# Fitting an antibody to the edge of a bacterial toxin

The surface in play is a strand at the very start of a protein, together with neighbouring helices that offer a mix of greasy and acidic side chains. It belongs to a bacterial RelE/ParE family toxin from a type II toxin-antitoxin system, and the binder covering it is an antibody Fv. Nothing here is measured: every structure and outcome is a computed prediction.

Target sequence: MNLRILVSAIEDLDLGRLFYERQGEGLGAYFLNSLFSEIDSLILYAGIHRKVFGYHRLIARRFPYGVYYRVEDDEVVVVWRVLDLRRSPARIRREVEG

Starting antibody: VH: QVQLQESGPGLVKPSETLSLTCTVSGGSISSRYLSWGWIRQPPGKGLEWIGSINYFEIPKYNPSLKSRVTISVDTSKNQFSLKMNSMTAADTAVYYCARIPNLITDGIVDWWGGTADYWGQGTLVTVSS VL: QSALTQPPSVSGAPGQRVAISCTGSSANIGAGLYVHWYQQLPRTAPKLLIYGNNKRPSGVPDRFSGSQSGTSASLVITGLQPEDEADYFCQSFDSSLRASVFGTGTKVTVL

The two are predicted to dock like this:
């Protein structure tokens, strides 16, 4: 199953990296490694996560982030956004839905 | 005209560490949607992926080699490198560096890694006492 | 063994059609993962020939074409030329190995 990620989700990851690096040296790299591992896991677990706002949401284990994705045409996983879950639900919904 | 050039020793003793560098010219190594990879080919045999490293400097390794491989980037020199520990005669091969574009189309990136569209000329590494 | 298997050799006369199979599994080609093809002329680095199952990079002649069906892929060369004598490798991502894999390779001989 091919795994695709939108440029907007890549930008989300980079923003998270910058945010955590400002919190402490090396935390940006730790954030990225953790989130990359969660996204990699979709090769096994795509489709099992609960849907929120019309997207499956993988909740990251080490950071308060949600990976929002869809399974398209039963063969392609598309990661749409990677968002901080500490934001209000209304703001998250608006960013995920466009 | 992006060009890649491998450099490093042609002869390595058993149990020692191989260290190779790939110099990128005609383009920047720091591109958000490019990865940089290493592939090897034992003489007269097929191709084997070793690993790659992305813009965020997160590597992906062939699991059969992962325990002894490190890929890293030096953006100031526009270079990336391969270290491989505990070399044996089975590691004798031509080592290639390569550019791996990740962008499929506007706005969409292939997560697993794409194709190797530009290759270095290759450098033979012989493991012998 | 190799996750992607190719015949060791195929041959044809100039102008003929040859086909190279790439046999995978449900963990790679059968999972819908893309197949790519590389040409390696003697004593040179491989060159990307086909990507995304059937797309040609700029500069690759249209006598090279690729296809995928089920757990297998095929590279077809029509109008075979002497300069097509080379090794050809397929490549895909394997979901069980979580790694990119190359096929076993096929030598094309032009008679």
């Amino acid at each position: 199953m091919n795994l695709r990620i939108l440029v907007s989700a890549i930008e989300d990851l980079d923003l998270g990296r910058l945010f955590y690096e400002r919190q402490g040296e090396g935390l940006g790299a730790y954030f990225l490694n953790s989130l990359f591992s969660e996204i990699d896991s979709l090769i096994l677990y795509a489709g099992i996560h609960r849907k929120v706002f019309g997207y499956h949401r993988l909740i990251a284990r080490r950071f308060p982030y949600g990976v929002y994705y869809r399974v398209e045409d039963d063969e392609v996983v598309v990661v749409w956004r990677v968002l901080d879950l500490r934001r209000s639900p209304a703001r998250i919904r608006r960013e995920v839905e466009g | 005209q992006v060009q890649l050039q491998e450099s490093g020793p042609g002869l390595v003793k058993p149990s020692e560490t191989l260290s190779l560098t790939c110099t990128v010219s005609g383009g920047s190594i720091s591109s958000r949607y490019l990865s940089w990879g290493w592939i090897r080919q034992p003489p007269g045999k097929g191709l084997e992926w070793i690993g790659s490293i992305n813009y965020f400097e997160i590597p992906k390794y062939n699991p059969s080699l992962k325990s002894r491989v490190t890929i890293s980037v030096d953006t100031s020199k526009n270079q990336f490198s391969l270290k491989m520990n505990s070399m044996t005669a089975a590691d004798t091969a031509v080592y290639y560096c390569a550019r791996i574009p990740n962008l499929i189309t506007d706005g969409i990136v292939d997560w697993w890694g794409g194709t190797a569209d530009y290759w270095g000329q290759g450098t033979l590494v012989t493991v012998s006492s | 063994q190799s996750a992607l298997t190719q015949p060791p050799s195929v041959s044809g006369a100039p102008g003929q059609r040859v086909a190279i199979s790439c046999t995978g599994s449900s963990a790679n080609i059968g999972a819908g993962l893309y197949v790519h093809w590389y040409q390696q002329l003697p004593r040179t680095a491989p060159k990307l020939l086909i990507y995304g199952n059937n797309k040609r990079p700029s500069g690759v002649p249209d006598r090279f074409s690729g296809s995928q069906s089920g757990t297998s892929a095929s590279l077809v060369i029509t109008g075979l030329q002497p300069e097509d004598e080379a090794d050809y490798f397929c490549q895909s991502f394997d979901s069980s190995l979580r790694a990119s894999v190359f096929g076993t390779g096929t030598k094309v001989t032009v008679l």

Numbering runs sequentially along each chain, with no standard antibody scheme. At the start, heavy-chain CDR-H3 makes backbone hydrogen bonds with target L3, I5 and V7, CDR-H1 and CDR-H2 lie against the helices, and the light chain reaches target N2, R4, I43 and L44. Each mutant is compared with the parent, the best design so far.

## 1. Light-chain Y34→F

Light-chain Y34, in CDR-L1, hydrogen-bonds to target R4. With phenylalanine there, predicted affinity decreases, and tyrosine stays. The ring still rests against R4, but it has no hydroxyl, so the missing hydrogen bond is the likely cost.

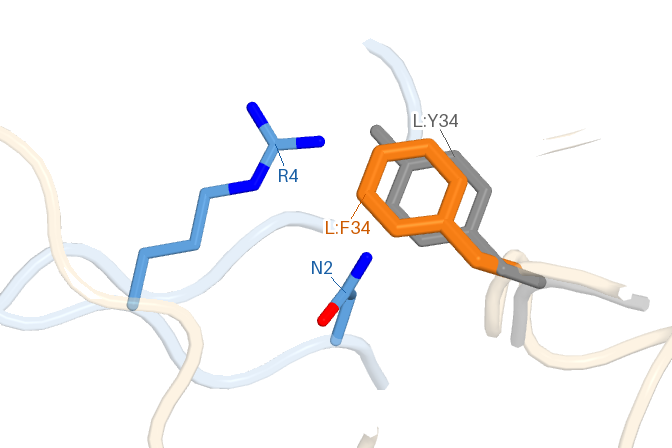
Light-chain Y34→F beside target N2 and R4, with the old side chain gray, the new one orange and the target blue. Throughout, dashed lines are the polar contacts of just the one model drawn; the text counts only contacts that most of the models share.

## 2. Heavy-chain W111→R

Heavy-chain W111, in CDR-H3, pairs its backbone with target L3, lies against L3, I5, F36 and I39, and hydrogen-bonds to D40. The mutant is predicted to bind far worse and is dropped.

Arginine keeps the backbone bond and forms a salt bridge with D40, but loses I39. A flexible, charged chain is probably a poor substitute for a broad ring in such hydrophobic surroundings, even with an acid nearby.

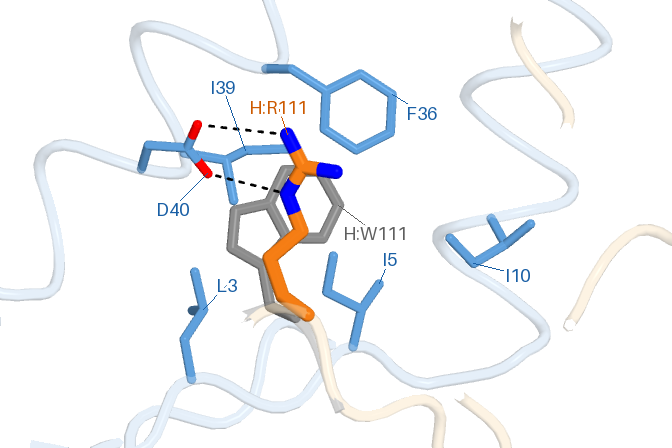
Heavy-chain W111→R among target L3, I5, I10, F36, I39 and D40.

## 3. Heavy-chain N54→L

In CDR-H2, heavy-chain N54 only grazes target F36. The modelled interface deteriorates sharply with leucine, so the parent stands. L54 finds no lasting partner on the target, and nearby heavy-chain F56 loses its contact with F36. Asparagine may help shape the loop that presents F56.

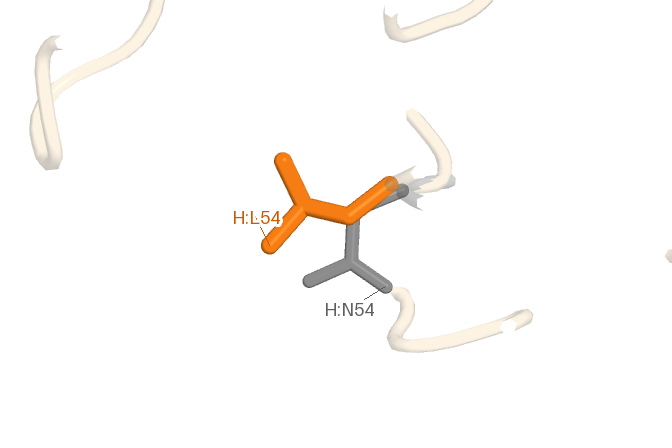
Heavy-chain N54→L, with the old binder laid onto the new pose and no target residue near enough to draw.

## 4. Heavy-chain F56→L

Heavy-chain F56 itself sits against target I10, D14, L32 and F36. Predicted affinity is far lower with leucine, and the edit is discarded. The model cannot place this mutant reliably, so there are no new contacts to read. Leucine is hydrophobic too, but may be too small to span the patch.

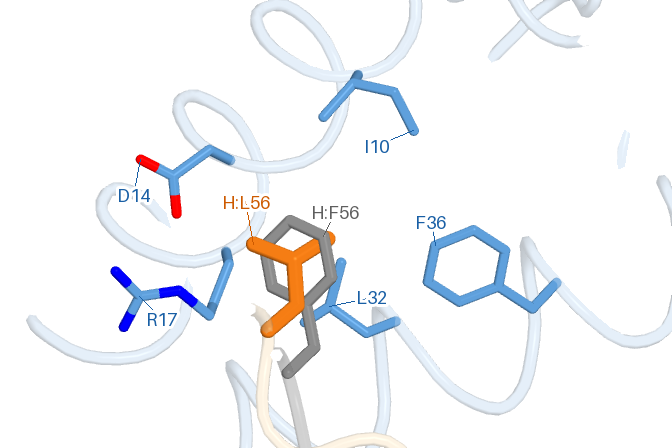
Heavy-chain F56→L with target I10, D14, R17, L32 and F36.

## 5. Heavy-chain F56→M/G107→V and light-chain A31→G

Heavy-chain F56 fills that same patch, heavy-chain G107 bonds to the backbone of target V7, and light-chain A31 brushes target M1 and E75. The combination is far inferior by the score and is not kept.

Its binding geometry is uncertain. Losing the F56 ring is a plausible cause, given the leucine result, but valine could also strain CDR-H3, and the edits cannot be separated.

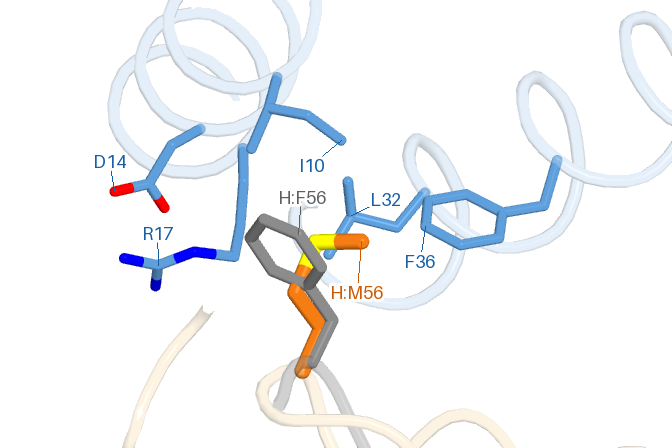
Heavy-chain F56→M laid onto the parent's pose, near target I10, D14, R17, L32 and F36.

## 6. Heavy-chain S31→A

Heavy-chain S31, in CDR-H1, has no consistent contact with the target. Predicted affinity increases with alanine, and this mutant becomes the parent. A31 makes no regular contact either, and neighbouring heavy-chain R32 loses its contact with target I10. The contacts do not explain the gain.

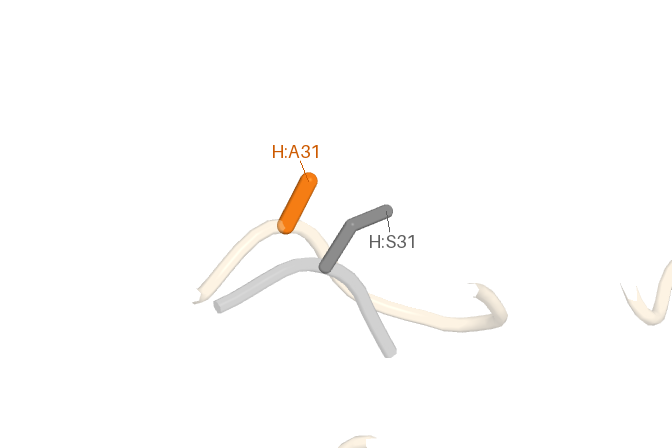
Heavy-chain S31→A, with no target residue near enough to draw.

## 7. Heavy-chain R32→K

Heavy-chain R32 forms a salt bridge with target D14. Lysine leaves predicted affinity essentially unchanged, and the parent keeps arginine. K32 does not hold the bridge, while another appears between heavy-chain K60 and target D40. One may offset the other, or the D14 bridge may simply contribute little.

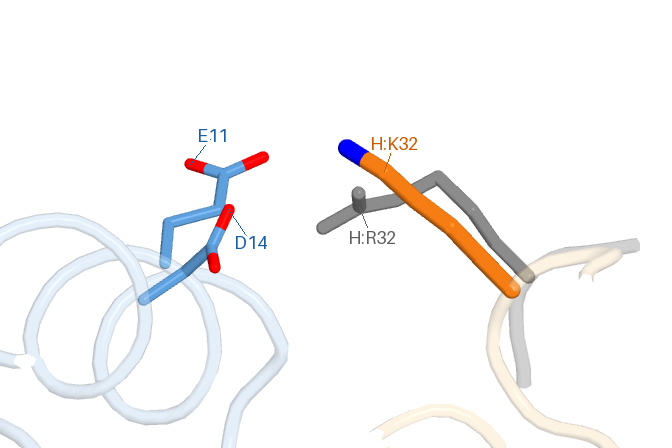
Heavy-chain R32→K near target E11 and D14.

## 8. Heavy-chain Y55→I and light-chain Y34→F/R98→S

Heavy-chain Y55 has no stable target contact in this parent. Light-chain Y34 touches target N2 and bonds to R4, while light-chain R98 skims I43 and L44. Together the edits are predicted to bind much worse, and none is carried forward.

No dependable pose emerges. Y34→F was unfavorable alone and may contribute, but the other edits' shares are unknown.

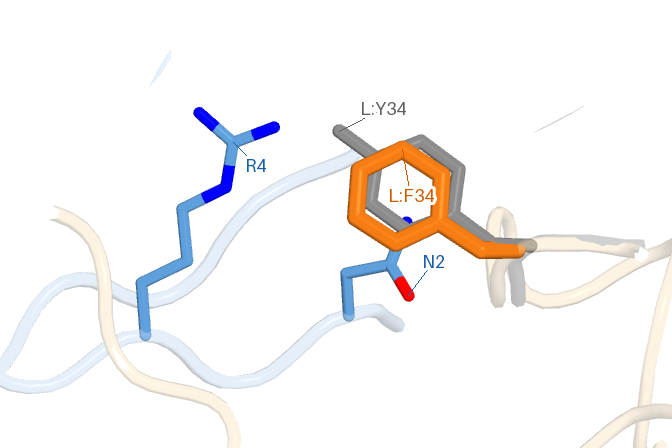
Light-chain Y34→F laid onto the parent's pose, beside target N2 and R4.

## 9. Light-chain S95→T

Light-chain S95, in CDR-L3, rests against target I43. The threonine mutant is about level by the score, so serine remains. T95 touches the same residue, suggesting room for an extra methyl group but little reward for it.

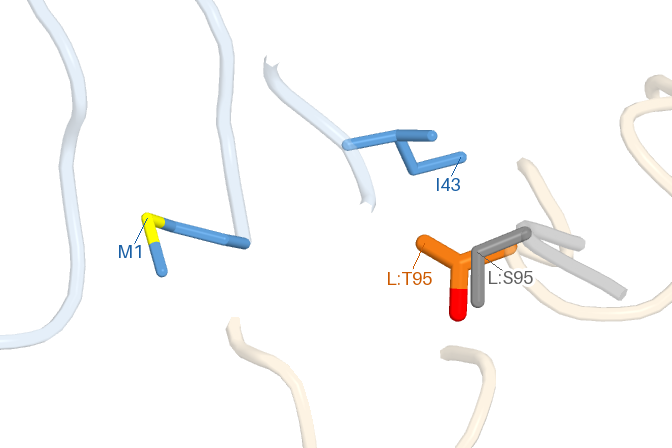
Light-chain S95→T with target M1 and I43.

## 10. Heavy-chain I58→T

Heavy-chain I58, in CDR-H2, leans on target F36. With threonine the modelled interface deteriorates, and isoleucine is retained. The F36 contact survives, but a smaller, polar side chain probably covers the aromatic ring less well.

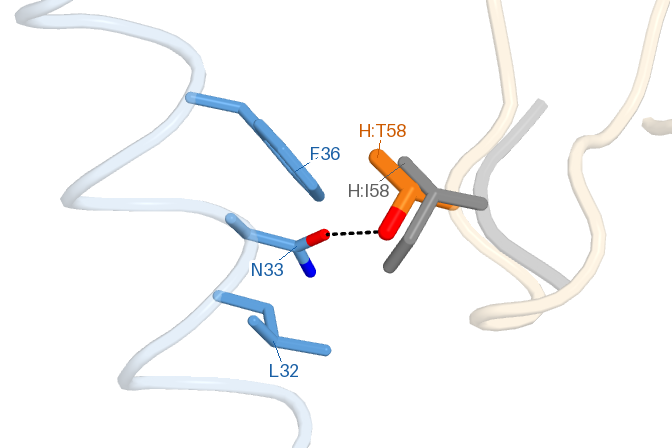
Heavy-chain I58→T near target L32, N33 and F36.

## 11. Heavy-chain K60→Y/P101→R and light-chain L33→I

Heavy-chain K60 is marginally in touch with target D40, heavy-chain P101 in CDR-H3 has no regular partner, and light-chain L33 lies against target N2. The modelled interface improves, and all three edits pass into the new parent.

Y60 grazes F36 and D40, R101 makes no lasting contact, and I33 stays on N2. Elsewhere in CDR-H3, I108 gains target L6 and W111 gains I10, while the I104–R4, V109–I5 and W111–I39 side-chain contacts fade. The loop may be seated better, though no single edit can take the credit.

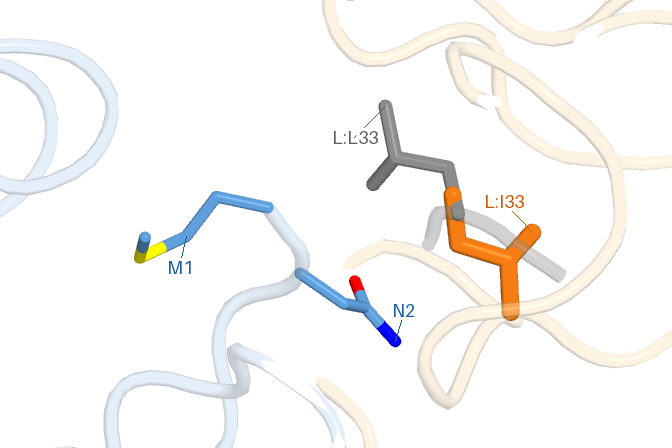
Light-chain L33→I beside target M1 and N2.

## 12. Heavy-chain Y55→F/I104→E and light-chain A31→G

Heavy-chain Y55 now meets target I10, and heavy-chain I104 brushes V7. Light-chain A31 lightly touches target N2, E75 and V76. Predicted affinity is lower for this trio, so the parent is unchanged.

F55 stays on I10, G31 remains peripheral, and E104 forms a salt bridge with target R4, but heavy-chain I108 loses L6. The new charge pair evidently does not cover the combined cost, whichever edit causes it.

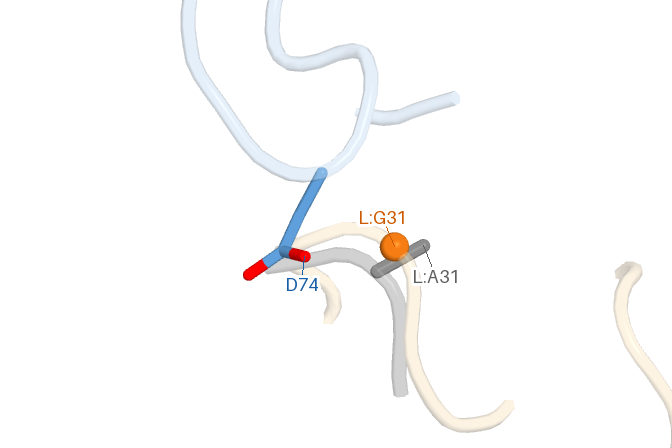
Light-chain A31→G near target D74.

## 13. Heavy-chain Y33→R/Y55→S and light-chain F93→A

Heavy-chain Y33 touches target V7 and I10, and heavy-chain Y55 shares I10. Light-chain F93 sits at the fringe of target M1, N2 and I43. Predicted affinity decreases steeply, and the mutant is set aside.

The model settles on no trustworthy arrangement. Removing three aromatic rings probably strips away too much hydrophobic surface, though the individual effects are unresolved.

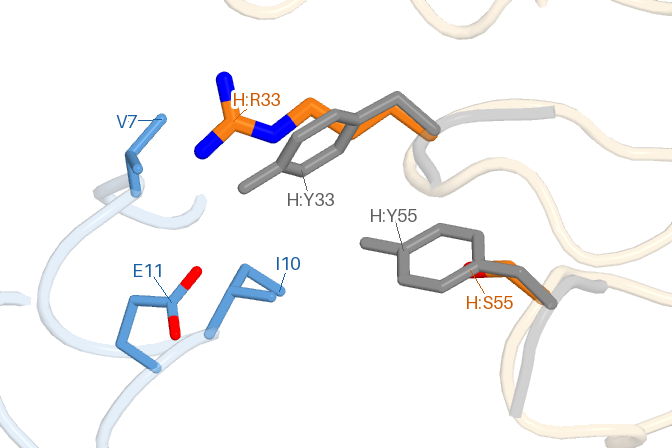
Heavy-chain Y33→R/Y55→S laid onto the parent's pose, with target V7, I10 and E11.

## 14. Heavy-chain Y55→F

Here heavy-chain Y55, against target I10, is edited alone. The mutant is superior by the score and becomes the parent.

F55 keeps the I10 contact, and light-chain R98 gains one with target D40. A ring without a hydroxyl may suit the nonpolar I10 better. This also suggests that mutant 12 suffered from I104→E, A31→G or the combination.

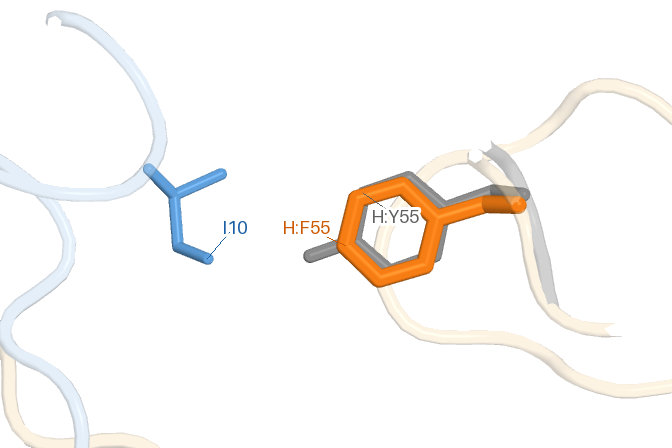
Heavy-chain Y55→F against target I10.

## 15. Heavy-chain Y33→H

Heavy-chain Y33, in CDR-H1, also rests on target I10. The histidine version is predicted to bind worse, and tyrosine stays. H33 still reaches I10, but its smaller, more polar ring is probably a poorer match.

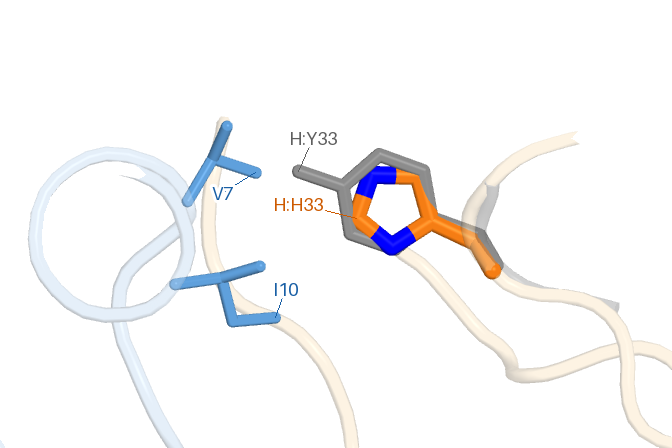
Heavy-chain Y33→H near target V7 and I10.

## The resulting design

The best design overall is mutant 14, carrying heavy-chain S31→A/Y55→F/K60→Y/P101→R and light-chain L33→I. It is predicted to bind far better than the starting antibody, and its interface is modelled with confidence.

Final antibody: VH: QVQLQESGPGLVKPSETLSLTCTVSGGSISARYLSWGWIRQPPGKGLEWIGSINFFEIPYYNPSLKSRVTISVDTSKNQFSLKMNSMTAADTAVYYCARIRNLITDGIVDWWGGTADYWGQGTLVTVSS VL: QSALTQPPSVSGAPGQRVAISCTGSSANIGAGIYVHWYQQLPRTAPKLLIYGNNKRPSGVPDRFSGSQSGTSASLVITGLQPEDEADYFCQSFDSSLRASVFGTGTKVTVL

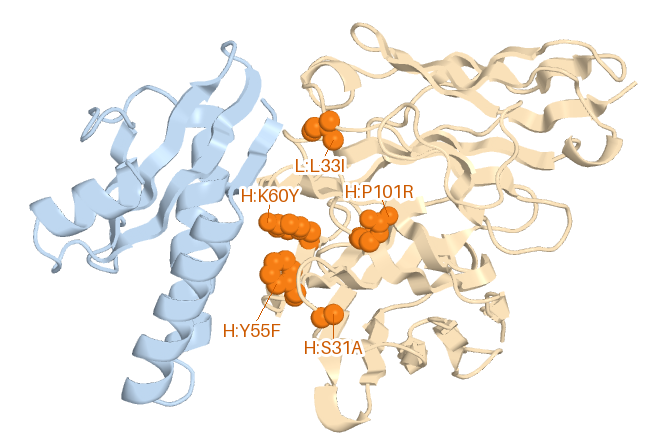
The final complex, with the target pale blue, the antibody pale orange and side chains that differ from the start as orange spheres.

## What this target wants

The predictions favor a CDR-H3 that runs along the target's first strand, with heavy-chain G107, V109 and W111 bonding to the backbone of target V7, I5 and L3. Beside it, they favor large nonpolar side chains over target I10, L32 and F36: tryptophan at heavy-chain 111, phenylalanine at 55 and 56, tyrosine at 33 and isoleucine at 58. Heavy-chain N54 and light-chain Y34 also look worth keeping, although N54 hardly meets the target.

The final model has salt bridges from heavy-chain R32 to target D14 and from heavy-chain D110 to target R4, but neither the D14 bridge nor the size of light-chain 95 appears critical. Above all, the predictions argue against shrinking the central aromatic residues or trading hydrophobic cover for a charge pair.